# Side-chain swaps in an antibody Fv directed at a Hymenobacter lipocalin

A site that mixes hydrophobic strands with acidic and glycine-rich loops poses a chemical problem: a binder must cover the nonpolar surface without leaving buried charges or backbone groups unpaired. The target, a lipocalin family protein from Hymenobacter, presented such a site to an antibody Fv.

Target sequence: MKRFALLALSAATLLATACKKDSENTPAPQPKTTEQLLSANVWRMTAITANPGLQTSTGAIVTDIYPFVPNCTKDDTQQFVASGQFKMDEGASKCDTNDPQTTTGTWTSAKSGNDTNVNVTVSGGTLHLKVLEVSDTQLKVVTNDDVFGIGTGTSVAYTLTYTKQ

Starting design: VH: QVQLQQSGPELVRPGVSVKISCKGSGYNFGVPPFHWVKQSHAKSLEWIGVFILPFDLQNYNQKFKGRATMTVDKSSSTAYMELARLTSEDSAIYYCARESRGIFYPRLFDYWGQGTSVTVSS VL: DIVLTQSPASLAVSLGQRATISCRASESVYNGYGNGLNWFQQKPGQPPKLLISAASSPASGVPARFIGSGSGTDFSLNIHPVEEDDTAMYFCQQDKSSHYTFGGGTKLEIK

In silico complex, binder last:
């Protein structure tokens, strides 16, 4: 985990304190920003949950959405390019043979207090994400957008978990 | 290639029901939502409803709720729409349409069936 | 219901000139993703075909001469230069939330 590696660098910085006269103008390594972490990897979705749960036609309440995600979308990847470009790739398995293999859009970020909000624009639509966690290996975001078109408005929060490809 | 093939024309009397089929091919049928759309003689278009296949969920235009029933047979890749208690105002072309699907994609009617003409004659 | 009012109802344009079709929504059609306003072309005897999504994004394979623009409640489809194959009905459609509605249509004819 990079947190442990950063702590190890901090510990190495303490050892370098005995030699700090020669490195007094060298700042300690800074933690990566949310944007740097977003841009460091290609991401694949590995979980999605709904809160509150969705009611199916049989009356069952479903909070773990991932088993219902079609297998052909599970190899899709997402990339936040540092320039502000957003890239999607269908991976090895397309759900529709007529869809392009890659699609590009844009992304932006903004701070609101301690929160980082990320907007992703593809094909003229914008998805509004709040970053819950991001590391070198995992990204977790939440959105209240009606991403499945079931008419929930902002009443359902979808939490998406991505793993480094 | 994506194709949506609808059942043929229907000539029916007032008060009965009609059931229209829409068979999808050339794509993973169980993934994109299906929509049904009515086009009246005056060329106006009305959305009837959507069937959201992965979740087995439905949403209807209130105007058609209680008269329109959408069903799906995933094993035959076929969607159905049944419209009950027909009147002359229901004489129209009925389309199925699929939408593109993905968390980062807008919901769009990207492929349409050829249409099914329904004529309600007294 | 969000009412979409198209104008004009019909339009005749000389080959190579500009056609402009307007769509006005009774309320803002921002749908959380962008302006939820799409344009469809319906040639005689054919089903509708998607031209423009999200007010200004062309669908796959749509020629550059089809340009959508606008925001909020006021939108337009511009076709320039108009070609003979553009003879069709054109519909705007909104996808703000779950109750989709269409404009009344505009018939475009090439002189």
């Amino acid at each position: 985990m990079k947190r442990f590696a950063l702590l190890a660098l901090s510990a190495a910085t303490l050892l370098a304190t005995a030699c700090k006269k020669d490195s007094e103008n060298t700042p300690a390594p800074q933690p990566k920003t949310t944007e740097q972490l977003l841009s460091a990897n290609v991401w694949r979705m590995t979980a999605i949950t709904a809160n509150p749960g969705l009611q199916t036609s049989t009356g069952a309440i479903v909070t773990d959405i991932y088993p219902f995600v079609p297998n052909c979308t599970k190899d899709d990847t997402q990339q936040f390019v540092a320039s502000g470009q957003f890239k999607m790739d269908e991976g090895a398995s397309k759900c529709d043979t007529n869809d392009p293999q890659t699609t590009t859009g844009t992304w932006t970020s903004a701070k609101s207090g301690n929160d980082t909000n990320v907007n992703v624009t593809v094909s003229g639509g914008t998805l509004h994400l709040k970053v819950l966690e991001v590391s070198d290996t995992q990204l977790k975001v939440v959105t209240n957008d009606d991403v499945f078109g079931i008419g929930t408005g902002t009443s359902v929060a979808y939490t998406l978990t991505y793993t480094k490809q | 290639q994506v194709q949506l093939q609808q059942s043929g024309p229907e000539l029916v009397r007032p008060g009965v029901s009609v059931k229209i089929s829409c068979k999808g091919s050339g794509y993973n049928f169980g993934v994109p939502p299906f929509h049904w759309v009515k086009q009246s003689h005056a060329k106006s278009l009305e959305w009837i409803g959507v069937f959201i296949l992965p979740f087995d969920l439905q949403n209807y235009n209130q105007k058609f709720k209680g008269r329109a029933t959408m069903t799906v047979d995933k094993s035959s890749s076929t969607a159905y729409m049944e419209l009950a208690r027909l009147t002359s105002e229901d004489s129209a072309i009925y389309y199925c349409a699929r939408e593109s699907r993905g968390i980062f994609y807008p919901r769009l009617f990207d492929y349409w069936g050829q249409g099914t003409s329904v004529t309600v004659s007294s | 219901d969000i009412v979409l009012t198209q104008s004009p109802a019909s339009l005749a344009v000389s080959l190579g000139q500009r056609a402009t079709i307007s769509c006005r929504a009774s309320e803002s059609v921002y749908n959380g993703y962008g302006n939820g306003l799409n344009w469809f072309q319906q040639k005689p005897g054919q089903p509708p075909k998607l031209l423009i999504s999200a007010a200004s994004s062309p669908a796959s394979g749509v020629p550059a001469r089809f340009i959508g623009s606008g925001s909020g409640t006021d939108f337009s489809l511009n076709i320039h230069p108009v070609e003979e194959d553009d003879t069709a009905m054109y519909f705007c459609q909104q996808d703000k939330s779950s109750h989709y509605t269409f404009g009344g249509g505009t018939k475009l004819e090439i002189k």

All structures and effects came from computation, not from experiment. Numbering runs sequentially along each chain rather than by an antibody scheme. Binder residues are labelled VH or VL, and all others belong to the target.

## VL Ser98Asp

The VL Ser98Asp swap decreased predicted affinity relative to the starting design. The serine, in CDR-L3, had only grazed Gly151, and the mutant could not be placed reliably on the target. A new negative charge may have been unwelcome at a site already rich in carboxylates.

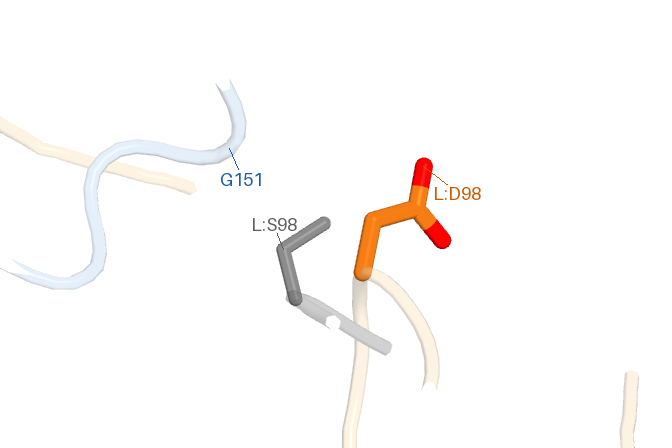
VL Ser98Asp laid onto the earlier pose near target Gly151, with the old side chain gray, the new one orange and target residues blue. Dashes in these pictures mark polar contacts in a single prediction; some don't hold up in repeat predictions, and the text doesn't count them.

## VH Arg101Ser

The verdict on VH Arg101Ser was poorer predicted binding. This CDR-H3 arginine had made only marginal contact with Phe148, and the mutant gave no dependable model of the complex. So small a contact did not explain the loss, although removing a positive charge may have weakened attraction to the acidic site.

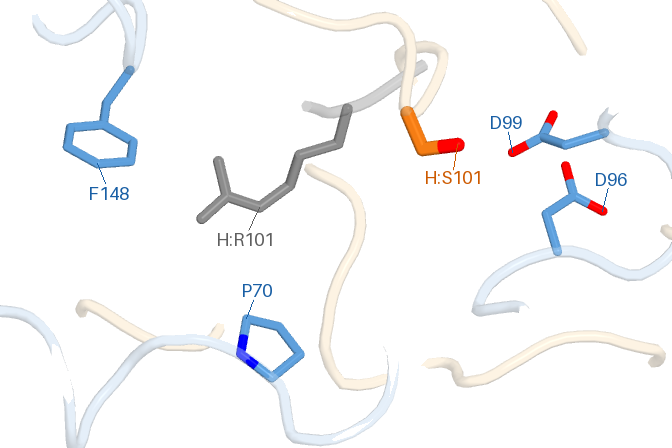
VH Arg101Ser laid onto the earlier pose, with target Pro70, Asp96, Asp99 and Phe148.

## VH Arg98Ser + VL Ser98Asn

The computed effect of VH Arg98Ser + VL Ser98Asn on affinity was detrimental. The CDR-H3 arginine had formed a salt bridge with Asp96, while the VL serine had brushed Gly151. Loss of the ion pair was a plausible cause, but the binding geometry was uncertain and neither swap was tested alone. The starting design was retained.

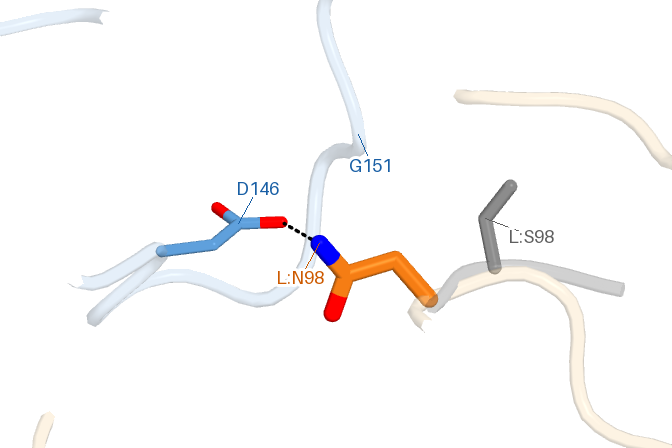
VL Ser98Asn with target Asp146 and Gly151.

## VH Pro54Ile + VH Gly102Phe

Together, VH Pro54Ile + VH Gly102Phe increased predicted affinity, and the mutant became the best design so far. In CDR-H2, the proline had rested on Pro70, whereas the isoleucine lay against Phe148. In CDR-H3, the glycine had lacked a stable contact, and the phenylalanine just reached Glu90, Asp99 and Val147. The binder also shifted, bringing VH Phe55 against Leu54. Better hydrophobic coverage probably helped, though neither swap could be credited separately.

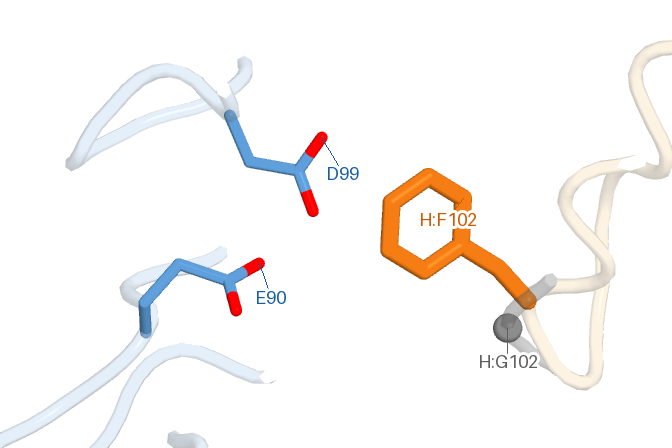
VH Gly102Phe with target Glu90 and Asp99.

## VH Pro33Asn

For VH Pro33Asn, the prediction was improved binding, and the swap was kept. The CDR-H1 proline had no persistent partner, but the asparagine hydrogen-bonded to the backbone of Phe148. The binder moved again: VH Asn28 gained a backbone hydrogen bond with Cys95, and VH Arg101 formed a salt bridge with Glu90 and contacted Asp99. The benefit may have come from this wider rearrangement as much as from the amide itself.

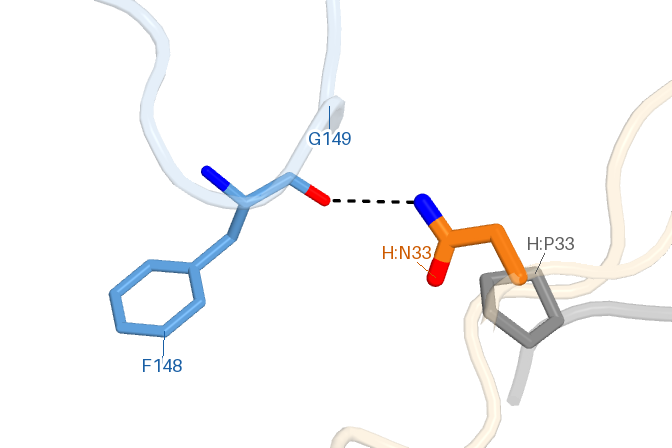
VH Pro33Asn with target Phe148 and Gly149.

## VH Pro32Tyr

The modelled effect of VH Pro32Tyr on affinity was beneficial, and it too was carried forward. Where the proline had made no lasting contact, the tyrosine packed against Cys95. The aromatic ring apparently extended the hold of CDR-H1 on this loop, outweighing the loss of packing between VH Arg101 and Asp99.

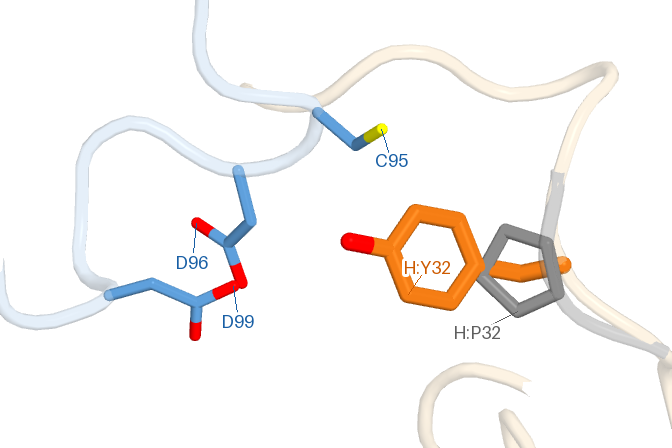
VH Pro32Tyr with target Cys95, Asp96 and Asp99.

## VH Arg101Asn

The VH Arg101Asn swap lowered predicted affinity and was discarded. By this stage the arginine formed salt bridges with Asp76, Glu90 and Asp99 and lay against Cys95, whereas the asparagine held no steady contact. VH Arg107 gained contacts with Val147 and Phe148, but others to Ser123 and Tyr162 disappeared. As with serine earlier, a short, neutral side chain seemed unable to replace a long cation.

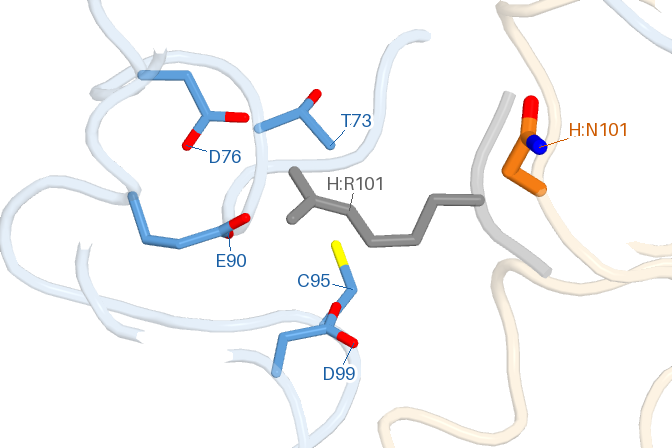
VH Arg101Asn with target Thr73, Asp76, Glu90, Cys95 and Asp99.

## VH Val31Ala + VH Ile103Phe + VL Ser98Arg

The result for VH Val31Ala + VH Ile103Phe + VL Ser98Arg was improved predicted binding, making this the best design so far. The CDR-H1 alanine kept the valine's contacts with Pro70 and Cys95, while Cys72 was now met by VH Asn28. In CDR-H3, the phenylalanine gave up a backbone hydrogen bond with Val147 but still packed against Met45, Val147 and Phe148, adding Ile48, Val69, Thr73 and Leu160.

The VL arginine lay along Gly149 and Gly151, where the serine had only skimmed the loop, and VH Asn59 gained a hydrogen bond to the Ile150 backbone. Fuller occupation of a largely hydrophobic pocket was a plausible explanation, but no mutant isolated it.

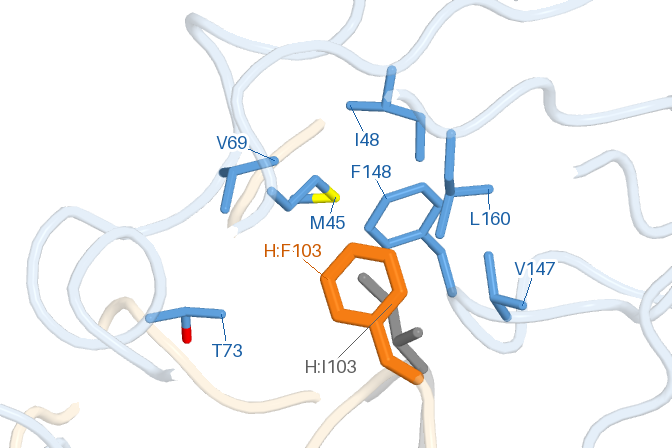
VH Ile103Phe with target Met45, Ile48, Val69, Thr73, Val147, Phe148 and Leu160.

## VH Leu57Ile + VL Tyr33Met

No appreciable effect on affinity was predicted for VH Leu57Ile + VL Tyr33Met, and neither swap was kept. The CDR-H2 contact moved from Thr56 to Gln55. In CDR-L1, the tyrosine's contact with His128 gave way to methionine packing against Thr126, Leu127 and Asp145, with a backbone hydrogen bond to Thr126. Losses elsewhere, including the bond from VH Asn33 to Phe148, may have offset these gains.

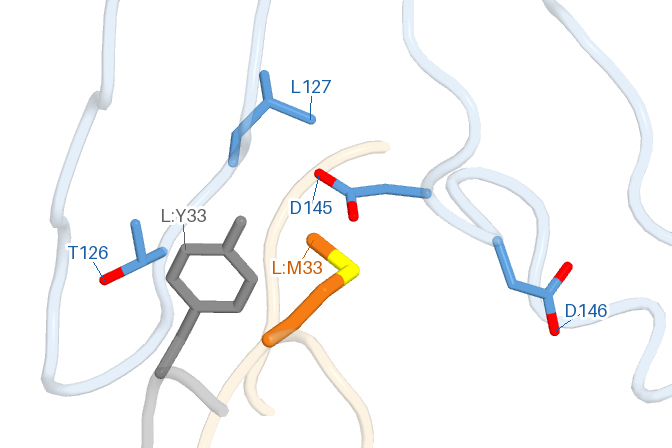
VL Tyr33Met, with the old binder laid onto the new pose, beside target Thr126, Leu127, Asp145 and Asp146.

## VH Asn33Leu

The VH Asn33Leu swap greatly decreased predicted affinity and was rejected. Leucine touched Gly149, but its side chain could not hydrogen-bond to the Phe148 backbone. VH Arg101 also lost its salt bridges with Asp76 and Glu90, and VH Phe103 parted from Val147. Because the preceding mutant had lost the same hydrogen bond at no net cost, this wider disturbance probably contributed to the large penalty.

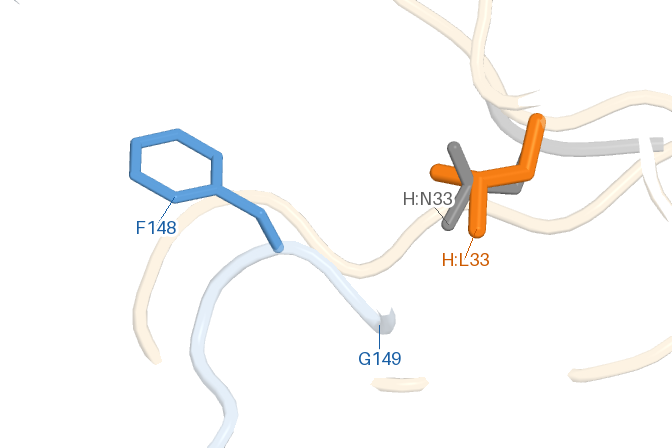
VH Asn33Leu with target Phe148 and Gly149.

## VH Tyr32Asp + VL Arg98Tyr

The verdict on VH Tyr32Asp + VL Arg98Tyr was much poorer predicted binding, and both were dropped. The aspartate lost the contact with Cys95, while the VL tyrosine kept Gly151 but not Gly149. The binder shifted, and VH Arg101 again separated from Asp76 and Glu90. Repulsion between the aspartate and the acidic loop was a reasonable inference, although the VL swap could have contributed.

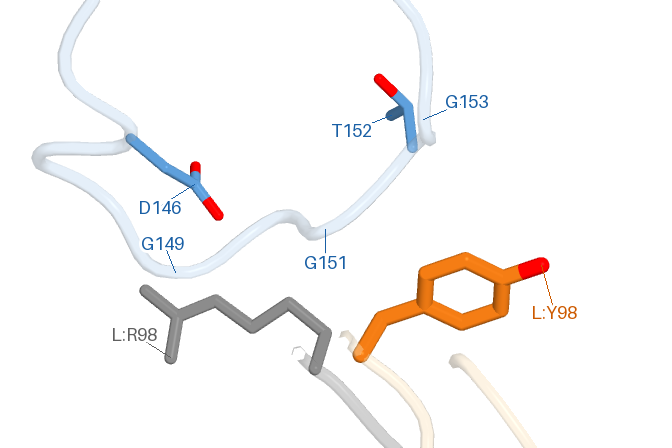
VL Arg98Tyr with target Asp146, Gly149, Gly151, Thr152 and Gly153.

## VL Arg98His

The expected effect of VL Arg98His on affinity was negligible, so the arginine stayed. Histidine preserved the contact with Gly151 and lost that with Gly149. Neither the latter contact nor a full positive charge appeared essential here.

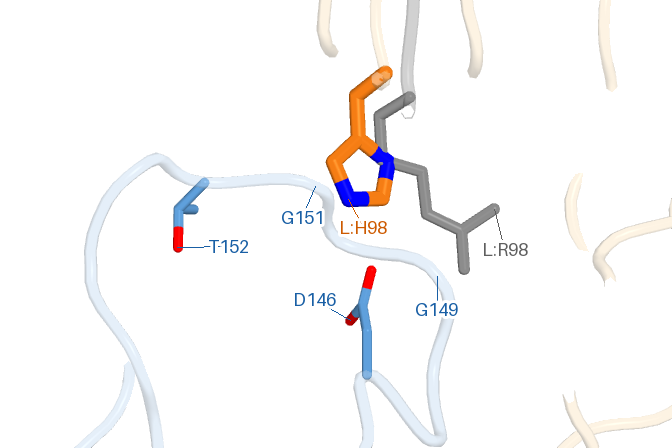
VL Arg98His with target Asp146, Gly149, Gly151 and Thr152.

## VH Tyr27Leu

The VH Tyr27Leu swap left predicted affinity essentially unaltered and was not adopted. The CDR-H1 tyrosine had packed against Asp96, whereas leucine only brushed Cys95 and Asp96. New hydrogen bonding from VH Gly26 to Thr97, and contact between VH Val2 and Asn98, may have compensated.

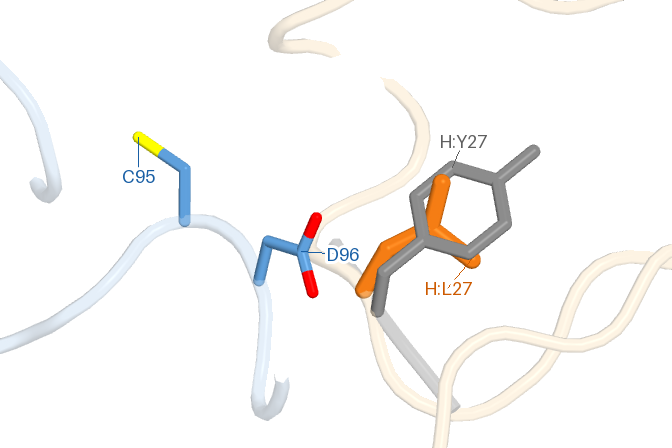
VH Tyr27Leu with target Cys95 and Asp96.

## VH Asn28Thr + VH Gln58Ile + VL Ser57Val

For VH Asn28Thr + VH Gln58Ile + VL Ser57Val, predicted binding was about the same, and the best design so far stood. Threonine preserved the packing against Cys72 and Cys95 and the hydrogen bond with Cys95, presumably because that bond involved only backbone atoms. Neither residue at VH position 58 engaged the target steadily. The CDR-L2 valine met Ser123 more fully than the serine had, while VH Asp56 lost its hydrogen bond to target Ser57.

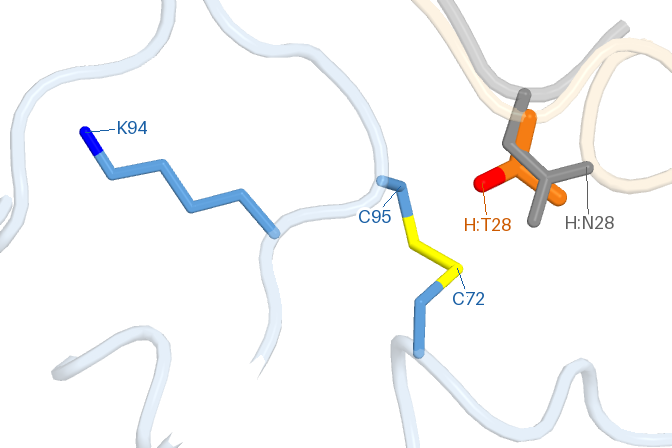
VH Asn28Thr with target Cys72, Lys94 and Cys95.

## VL Tyr33Lys

Essentially no effect on affinity was computed for VL Tyr33Lys, which was not kept. Lysine lay against His128 as the tyrosine had, suggesting that this contact did not require an aromatic ring.

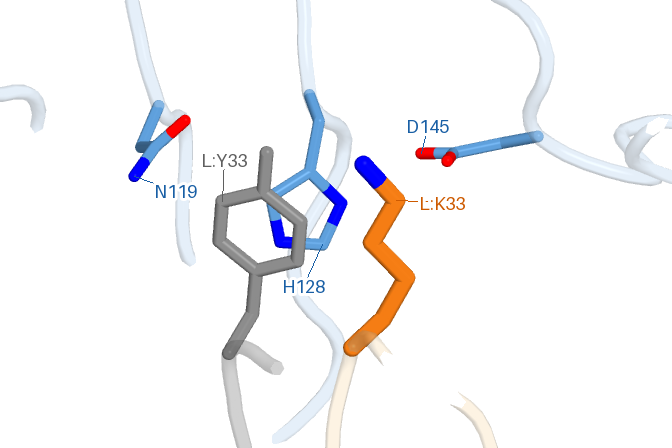
VL Tyr33Lys with target Asn119, His128 and Asp145.

## The resulting design

The best design overall carried VH Val31Ala + VH Pro32Tyr + VH Pro33Asn + VH Pro54Ile + VH Gly102Phe + VH Ile103Phe + VL Ser98Arg. Its predicted binding was far better than that of the starting design, and its interface was modelled with confidence.

Final sequence: VH: QVQLQQSGPELVRPGVSVKISCKGSGYNFGAYNFHWVKQSHAKSLEWIGVFILIFDLQNYNQKFKGRATMTVDKSSSTAYMELARLTSEDSAIYYCARESRFFFYPRLFDYWGQGTSVTVSS VL: DIVLTQSPASLAVSLGQRATISCRASESVYNGYGNGLNWFQQKPGQPPKLLISAASSPASGVPARFIGSGSGTDFSLNIHPVEEDDTAMYFCQQDKSRHYTFGGGTKLEIK

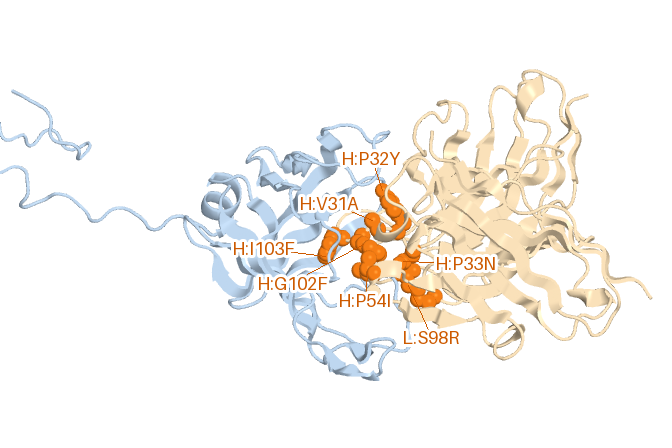
The whole final complex, with the target pale blue, the binder pale orange and side chains that differ from the start as orange spheres.

## What the target asked of a binder

The predictions favored an interface carried mainly by VH, with large nonpolar side chains on the hydrophobic surface. VH Phe103 sat among Met45, Ile48 and Leu160, and VH Phe104 against Phe86, Met88 and Leu127, while VH Ile54, VH Phe55 and VH Phe102 gathered around Phe148. These roles rested on modelled contacts and combined swaps rather than on individual tests.

Single swaps gave firmer support to three choices: arginine at VH 101 to pair with Asp76 and Glu90, a small hydrogen-bonding amide at VH 33 beside the Phe148 backbone, and tyrosine at VH 32 against Cys95. The salt bridge from VH Arg98 to Asp96 also appeared worth preserving. VH 27 and VL 33 tolerated nonaromatic replacements, and VL 98 accepted histidine in place of arginine.

The predictions disfavored short, neutral residues at VH 101, leucine or proline at VH 33, and aspartate at VL 98 and probably at VH 32. On the whole, they rewarded added packing that left the target's carboxylates paired.